# Reshaping a minibinder against a putative addiction module antidote protein

The binder covers a mostly helical surface with a hydrophobic centre, a basic N-terminal stretch and several acidic side chains around the rim. This surface belongs to a putative addiction module antidote protein from unclassified Candidatus Dependentiae.

Target sequence: MKRSQAFNDLLVESLKDPQEAIAYLNAVLEDCKDGGQESQAVLLFAFKNVIEAQGGITQLAKKSGLGRESLYKTLSHKGNPKLSTLTTLINAMGFDLKICIPSKR

Starting binder, 79 residues: QLTREERWKEAKKEFKEIVKAFKKEKSDGKSPKGFSSKMREYKLYILRKASKLEVRAQLNGDDDDEVDEIMDLFAKVFQ

In silico complex, binder last:
Amino acid sequence: MKRSQAFNDLLVESLKDPQEAIAYLNAVLEDCKDGGQESQAVLLFAFKNVIEAQGGITQLAKKSGLGRESLYKTLSHKGNPKLSTLTTLINAMGFDLKICIPSKR
Amino acid sequence: QLTREERWKEAKKEFKEIVKAFKKEKSDGKSPKGFSSKMREYKLYILRKASKLEVRAQLNGDDDDEVDEIMDLFAKVFQ
């Protein structure tokens, strides 16, 4: 059975707040340091969820100048975006990339 | 290393404790937007963990109805 509608609504509603979206994306990025296939799929899934909260893939395609169908393929679990595509997406979502030193736990 | 059954048991217990904490804070009059920073951290943890489990299910072709049940309970606390 697919993930429930109530969970999907919770996820999308939570990510409409830009601070929550950034926290979610950064937390996923911390999990994805190994660069493996599963980690990349989780990161792309996370991007897809934030984009949905911001009005969906069609709106992002307009903002970024990227093709809508190309975005669907790129954001699938099999996607492997170029660096230029990733940075374009992040900027179109209203975010910046920054390099930081990790905190010790 | 944990088996799939053992990972499920640990995740289920953890999710139930988090739902219980959210129910308590909601009964104390907090709205979802007014939850404490600790509850926001728990919310972030759950969203991230559920995303990871969903991707694993997609990659393996599996459904995980047990995770869905707990996440439905969690979502109802936010209503």
């Amino acid at each position: 059975m697919k993930r429930s509608q109530a969970f999907n609504d919770l996820l999308v509603e939570s990510l409409k707040d830009p601070q929550e979206a950034i926290a979610y994306l950064n937390a996923v990025l911390e999990d994805c340091k190994d660069g493996g296939q599963e980690s990349q799929a989780v990161l792309l899934f996370a991007f897809k969820n934030v984009i949905e909260a911001q009005g969906g893939i069609t709106q992002l395609a307009k903002k970024s100048g990227l093709g809508r169908e190309s975005l669907y393929k790129t954001l699938s679990h099999k996607g492997n975006p170029k660096l230029s595509t990733l940075t374009t997406l992040i900027n179109a979502m209203g975010f910046d990339l920054k390099i930081c030193i990790p905190s010790k736990r | 290393q944990l088996t799939r059954e053992e990972r499920w048991k640990e995740a289920k217990k953890e999710f139930k404790e988090i739902v219980k904490a959210f129910k308590k804070e909601k009964s104390d009059g907090k709205s979802p937007k007014g939850f404490s920073s600790k509850m926001r951290e728990y919310k972030l943890y759950i969203l991230r963990k559920a995303s990871k489990l969903e991707v694993r299910a997609q990659l393996n072709g599996d459904d995980d109805d047990e995770v869905d049940e707990i996440m439905d309970l969690f979502a109802k606390v936010f209503q």

The binder's second helix lies across target Phe7, Tyr24 and Phe45, while its third meets the target's N-terminal region. Every structure and outcome here is computed rather than measured. Each variant mutates the best binder so far, the incumbent, and is compared with it.

## L44F, R48M, A50Q and D65E

Binder Leu44 rests on target Ala23, Tyr24 and Ala27, while Arg48 pairs with target Asp31, Ala50 touches target Phe7, and Asp65 grazes target Met1. The variant is disfavored by the calculation and has no reliable pose. Glutamine may crowd the space beside target Phe7, but there are no contacts to confirm this.

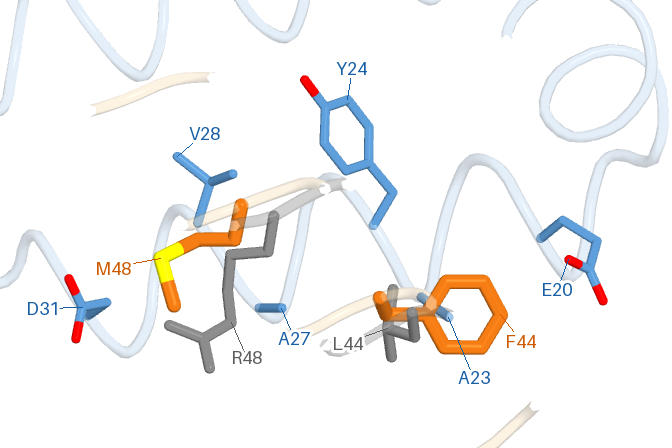
R48M and L44F near target Tyr24 and Asp31, with old side chains gray, new ones orange and target residues blue. These views use one predicted model apiece and draw its polar contacts as dashes; the text follows the consensus of the predictions, so the two can differ.

## K52R, N60Y, D68E and M71L

Binder Lys52 grazes target Glu38 and Val42, Asn60 has no lasting partner, and Asp68 and Met71 touch target Arg3 and Phe7 respectively. The calculation favors this variant, making it the incumbent. Arg52 forms a salt bridge with target Glu38 and hydrogen bonds to target Ser39 and the Asp31 backbone. Tyr60 also bonds to target Glu38, Glu68 spans target Lys2 to Ser4, and Leu71 keeps target Phe7. The richer polar network probably helps.

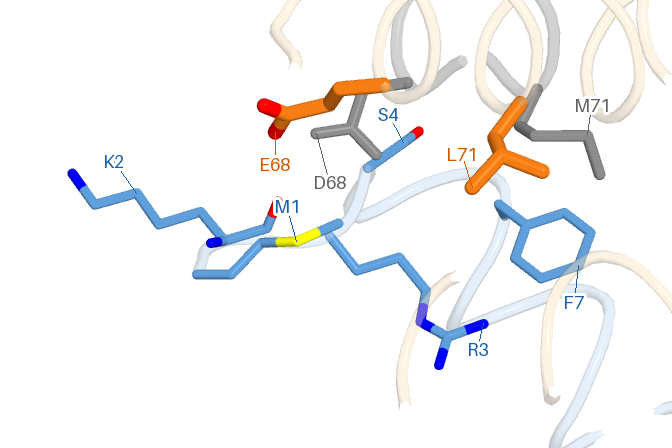
D68E and M71L beside target Lys2, Arg3, Ser4 and Phe7.

## L47F, A50V, D62W and L71W

Binder Leu47, Ala50 and Leu71 surround target Phe7; Asp62 lies in a loop without steady contact. This set is disfavored. Phe47 and Trp71 reach additional residues, but neighbouring contacts with target Ala6 and Ala27 disappear, suggesting that extra bulk displaces the helices.

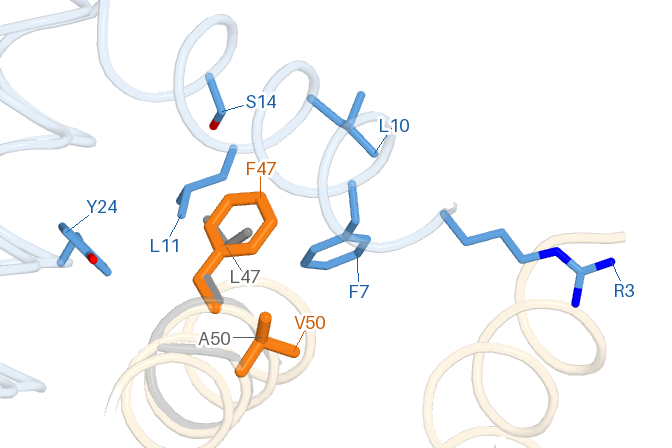
L47F and A50V among target Phe7, Leu11 and Tyr24.

## R48A, V55I, R56Q and D62A

Binder Arg48 and Arg56 pair with target Asp31 and Glu38 respectively, Val55 sits on target Ala41, Val42 and Phe45, and Asp62 remains unengaged. Strongly favored by the calculation, the variant becomes the incumbent. Ala48 lies against target Ala27 and Val28, Ile55 covers the same patch as valine, and Gln56 hydrogen-bonds to target Glu38. Binder Arg40, Lys43 and Leu44 now reach target Glu20. A better-seated helix may outweigh the lost salt bridges.

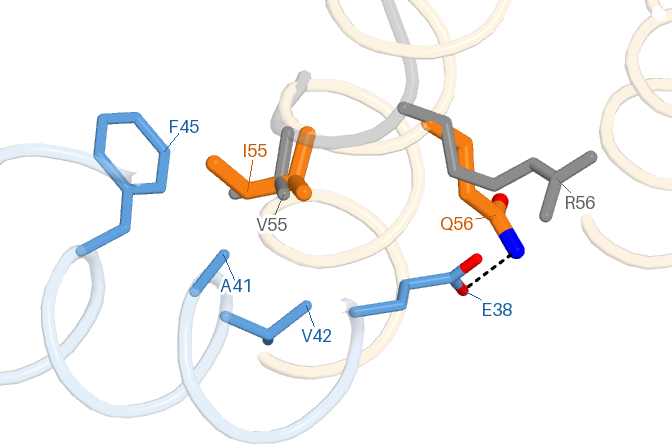
V55I and R56Q beside target Glu38, Ala41, Val42 and Phe45.

## R52E, I55T, Q56E and Q79S

Binder Arg52 and Gln56 engage target Glu38, Ile55 reaches target Phe45, and Gln79 brushes target Ala6. The calculation strongly disfavors the change. Glu52 sits near target Asp31, Glu56 loses contact, and Thr55 leaves target Phe45. Repulsion between acids and thinner hydrophobic packing are the likely causes.

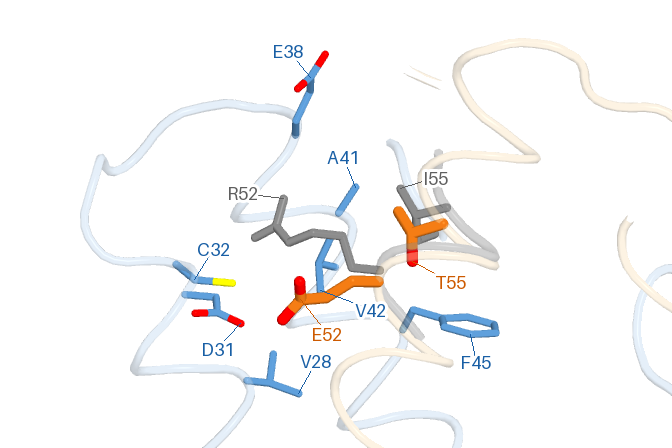
R52E and I55T near target Asp31, Glu38 and Phe45.

## R52M, L59I and F78M

Binder Arg52 bridges target Asp31 and Glu38, Leu59 leans on that glutamate, and Phe78 covers target Leu10. The result is disfavored. Ile59 and Met78 keep their partners, but Met52 only rests against target Asp31 and Val42. Losing arginine's charge and hydrogen bonds probably matters.

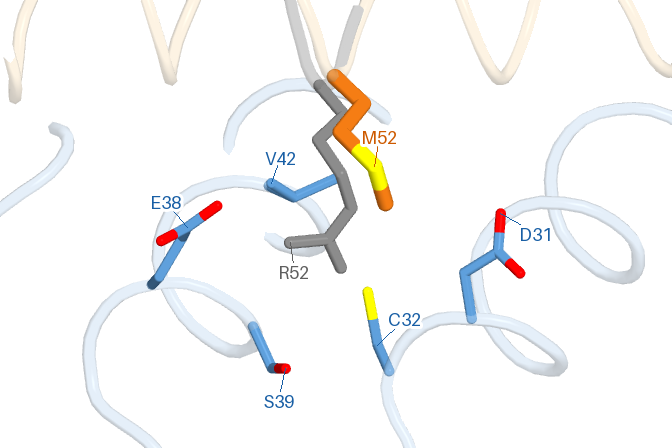
R52M among target Asp31, Glu38, Ser39 and Val42.

## K43V, E54D, L59I and F78R

Binder Lys43 bonds to target Ser14 and Glu20, Glu54 pairs with target Arg3, and Leu59 and Phe78 touch target Glu38 and Leu10 respectively. The variant is heavily disfavored, with no dependable placement. Charge beside target Leu10 and a shorter side chain at binder position 54 are plausible liabilities.

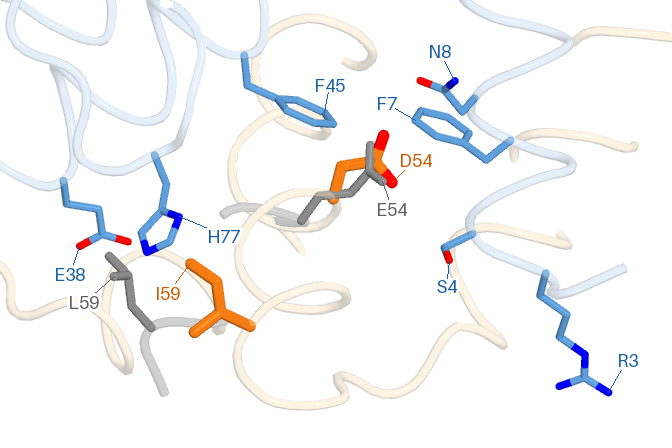
E54D and L59I with target Arg3, Glu38 and Phe45.

## L44F, R52Y, E54L and Y60N

Binder Leu44 touches target Glu20, Ala23 and Tyr24, Arg52 and Tyr60 hold target Glu38, and Glu54 meets target Arg3 and Phe45. The calculation strongly disfavors the set and cannot settle on a pose. Removing several polar partners together may be too costly.

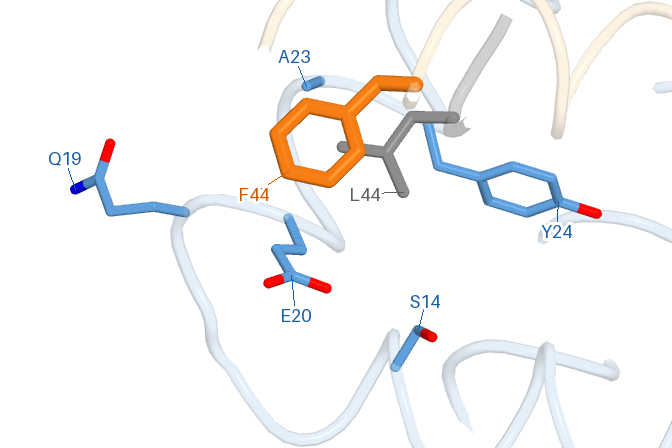
L44F beside target Glu20, Ala23 and Tyr24.

## K49E, E54L, E68F and D72S

Binder Lys49 pairs with target Asp31 and Glu54 with target Arg3, while Glu68 and Asp72 meet target Ser4. This combination is sharply disfavored, and its pose is uncertain. It adds an acid near an acid and removes acids facing the target's basic N-terminus, which probably spoils the charge match.

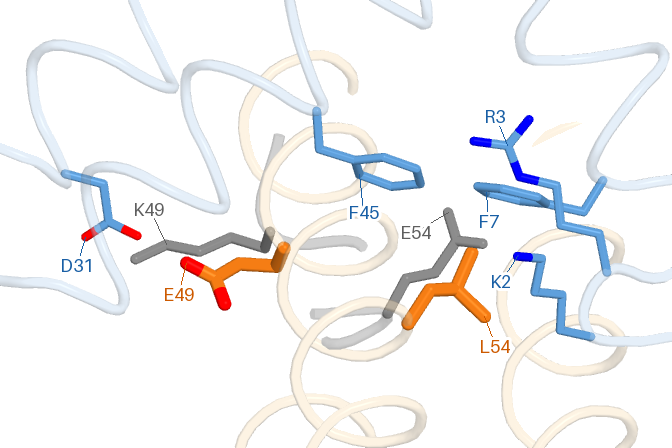
E54L and K49E laid onto the incumbent's pose, near target Arg3 and Asp31.

## S51F, E68D, D72F and A75V

Binder Ser51 hydrogen-bonds to target Tyr24, Glu68 and Asp72 contact target Ser4, and Ala75 touches target Ala6 and Phe7. Strongly disfavored by the calculation, this variant yields no trustworthy complex. Phenylalanine side chains cannot supply the former hydrogen bonds, and a ring may not fit at position 51.

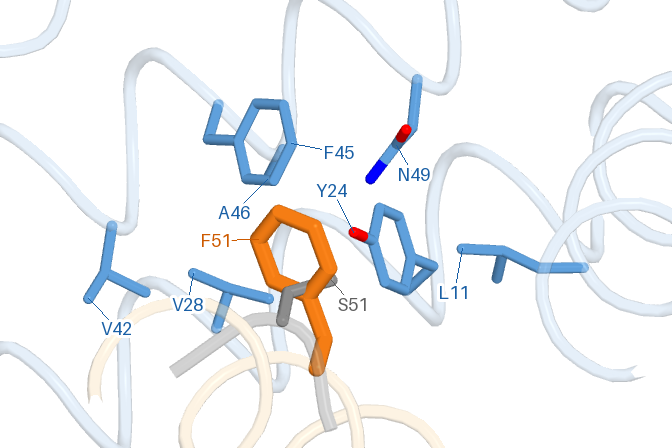
S51F among target Tyr24, Phe45 and Asn49.

## A48R, L71S, F74W and A75R

Binder Ala48 faces target Ala27 and Val28, while Leu71, Phe74 and Ala75 all touch target Phe7. The calculation disfavors the variant by a wide margin. Arg48 regains its salt bridge to target Asp31, but Ser71 makes only faint contact, Trp74 leaves target Leu10, and Arg75 moves against it. The bridge apparently cannot offset disturbed hydrophobic packing.

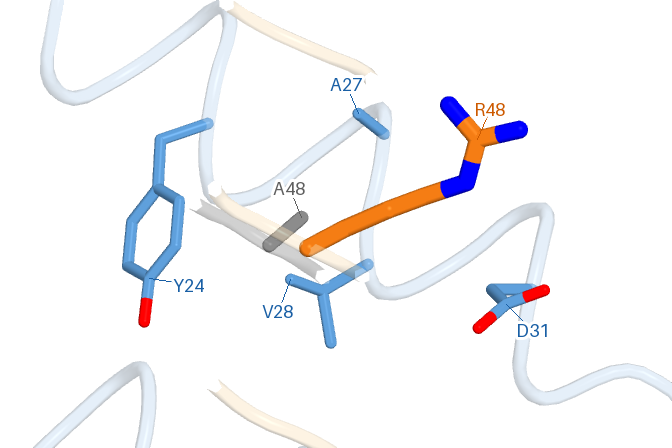
A48R near target Ala27, Val28 and Asp31.

## D28K, D65E and A75V

Binder Asp28, in the first helix, and Asp65, in the third, have no steady partners; Ala75 touches target Ala6 and Phe7. The variant is favored and becomes the incumbent. Val75 keeps the same partners and may fill the space better, while Lys28 and Glu65 stay unengaged. The contacts alone do not explain the gain.

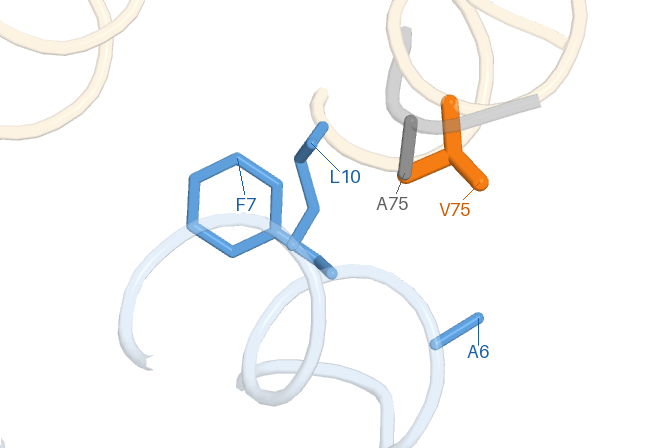
A75V beside target Ala6, Phe7 and Leu10.

## L47M, S51Y, L59R and E68G

Binder Leu47 touches target Phe7, Leu11 and Tyr24, Ser51 bonds to target Tyr24 and Asn49, and Leu59 and Glu68 meet target Glu38 and Ser4 respectively. The calculation heavily disfavors these mutations. Although Arg59 pairs with target Glu38, Tyr51 loses serine's hydrogen bonds, Met47 leaves target Phe7, and Gly68 scarcely makes contact. Bulk at position 51 is again a suspect.

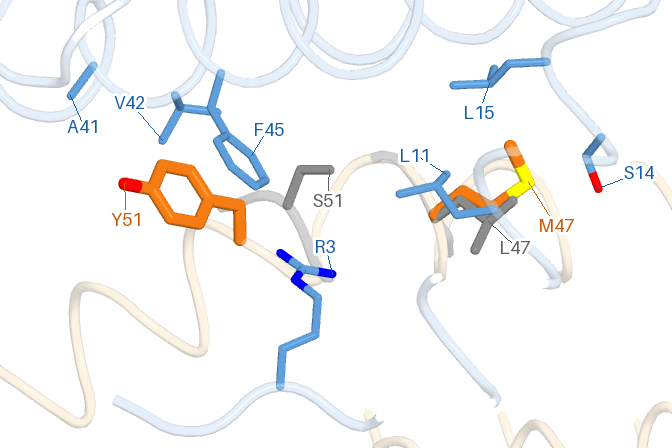
L47M and S51Y near target Leu11, Val42 and Phe45.

## R40H, K49M and E54Q

Binder Arg40, Lys49 and Glu54 form salt bridges with target Glu20, Asp31 and Arg3 respectively. Their replacement is strongly disfavored. Those bridges vanish, as does the bond from binder Ser51 to target Asn49, though Gln54 still touches target Phe45. The combined loss of charge pairs is the likely cost.

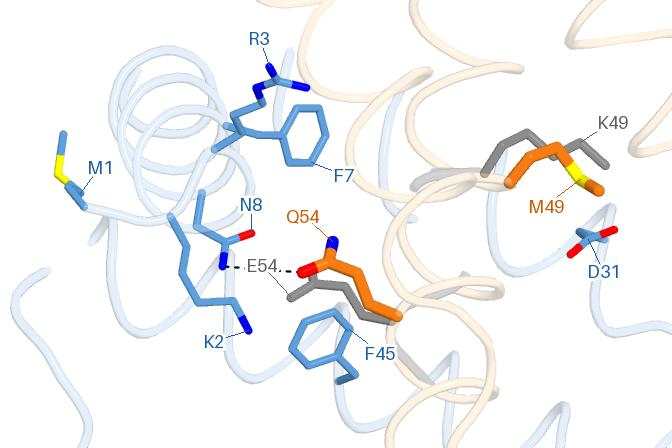
E54Q and K49M with target Arg3, Asp31 and Phe45.

## R52K, I55Y, Q58S and L59Y

Binder Arg52 and Leu59 contact target Glu38, Ile55 reaches target Phe45, and Gln58 bonds to target His77. The calculation disfavors this variant. Lys52 retains only target Val42, Tyr55 shifts off target Phe45, and Ser58 and Tyr59 disengage. Positive charge alone seems unable to replace arginine's branched hydrogen-bonding group.

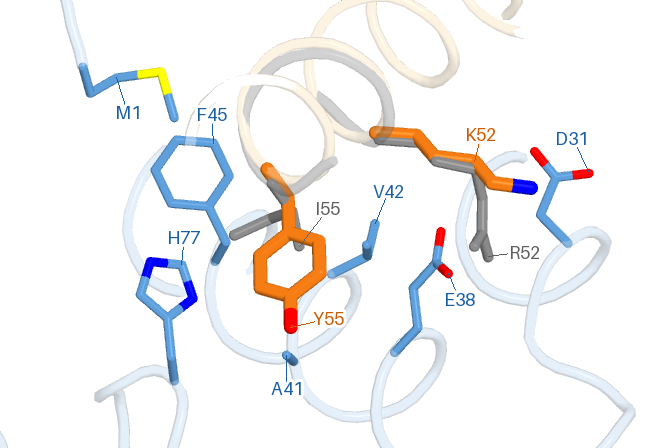
I55Y and R52K near target Glu38, Val42, Phe45 and His77.

## L44N, L47H, A48W and Y60N

Binder Leu44, Leu47 and Ala48 enclose target Tyr24, and Tyr60 bonds to target Glu38. The set is strongly disfavored, and no convincing pose emerges. Polar groups in the hydrophobic centre and tryptophan in alanine's space could both contribute.

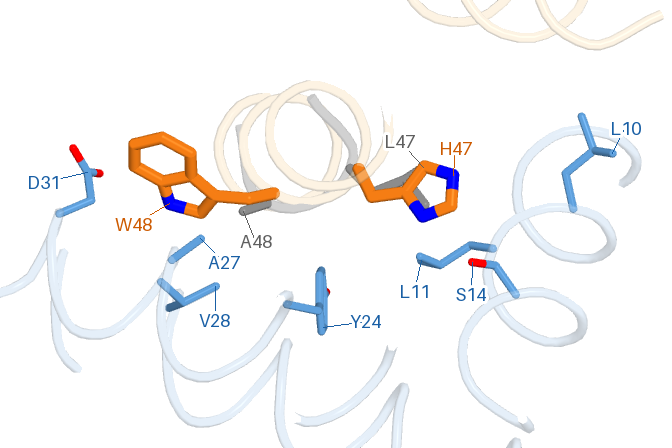
L47H and A48W among target Leu11, Tyr24, Ala27 and Val28.

## K43R, E54D, I55Q and F74L

Binder Lys43 bonds to target Ser14 and Glu20, Glu54 and Ile55 share target Phe45, and Phe74 touches target Leu10. The calculation sharply disfavors the variant and leaves its placement unresolved. Burying polar glutamine at position 55 and shortening Glu54 are possible reasons.

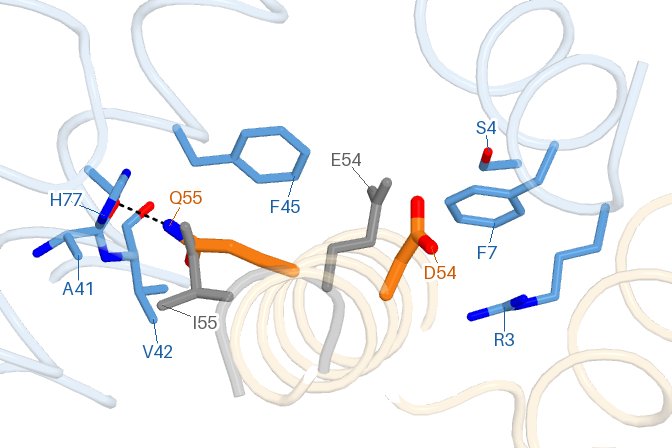
I55Q and E54D near target Arg3, Val42 and Phe45.

## L44F, I55V, L59V and E68A

Binder Leu44 lies by target Tyr24, Ile55 by target Phe45, Leu59 by target Glu38, and Glu68 by target Ser4. The variant is neither favored nor disfavored, so the incumbent stays. Phe44 and Val55 keep their partners, Val59 leaves target Glu38, and Ala68 gains a backbone hydrogen bond with target Lys2. Gains may balance losses, and L44F alone seems unlikely to explain the earlier setbacks.

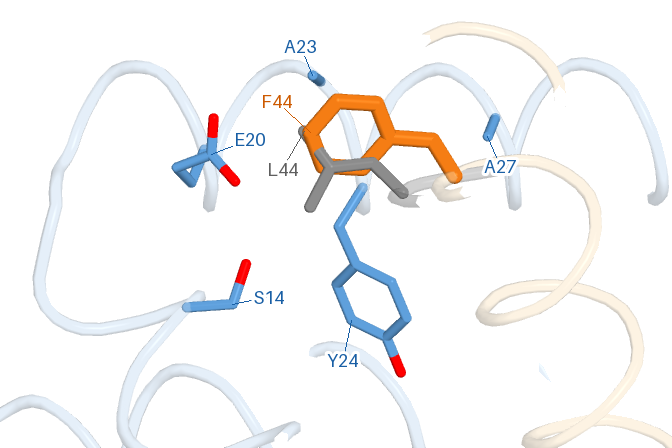
L44F beside target Glu20, Ala23, Tyr24 and Ala27.

## K43M, E54Q and F78H

Binder Lys43 bonds to target Ser14 and Glu20, Glu54 pairs with target Arg3, and Phe78 covers target Leu10. The calculation has no clear preference, and the incumbent remains. Met43 largely disengages, while Gln54 and His78 keep target Phe45 and Leu10 respectively. The lost salt bridges appear dispensable here, perhaps offset by a new one between binder Arg7 and target Glu38.

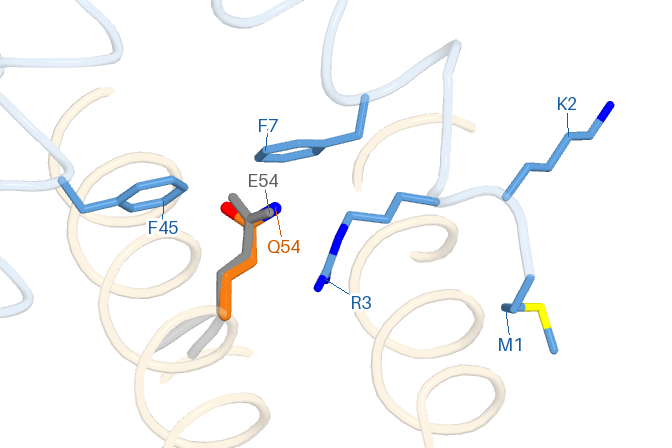
E54Q near target Arg3, Phe7 and Phe45.

## What this target wants from a binder

The best design carries D28K, R48A, K52R, V55I, R56Q, N60Y, D62A, D65E, D68E, M71L and A75V, and the calculation strongly favors it over the start.

Final sequence: QLTREERWKEAKKEFKEIVKAFKKEKSKGKSPKGFSSKMREYKLYILAKASRLEIQAQLYGADDEEVEEILDLFVKVFQ

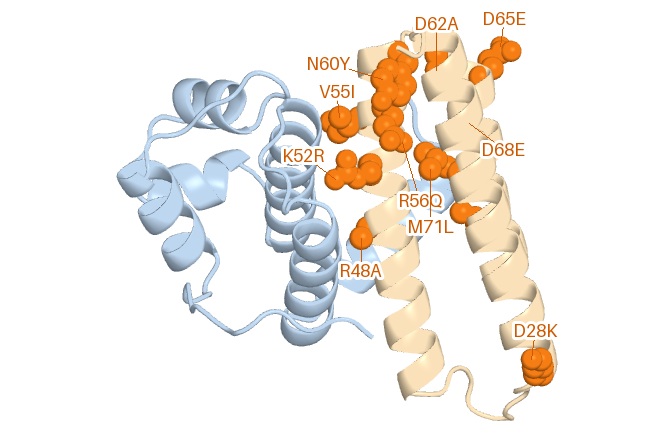
The final complex, with the target pale blue, the binder pale orange and mutated side chains as orange spheres.

Because mutations come in groups, preferences at single positions are inferences. The predictions favor a closely fitted hydrophobic centre: binder Leu47, Ala50, Leu71 and Val75 around target Phe7, Leu44 and a small Ala48 against target Tyr24, Ile55 on target Phe45, and Phe74 and Phe78 over target Leu10. Within it, binder position 51 suits a small hydrogen-bonding serine.

At the rim, they favor binder Arg52, Gln56 and Tyr60 around target Glu38, with Arg40 and Lys49 facing target Glu20 and Asp31. Binder position 54 accommodates glutamate or, in one setting, glutamine. They disfavor combinations that put acids opposite the acidic rim, aromatic rings at binder position 51, or polar side chains at positions 47, 55 and 71, as well as those that give up Arg52.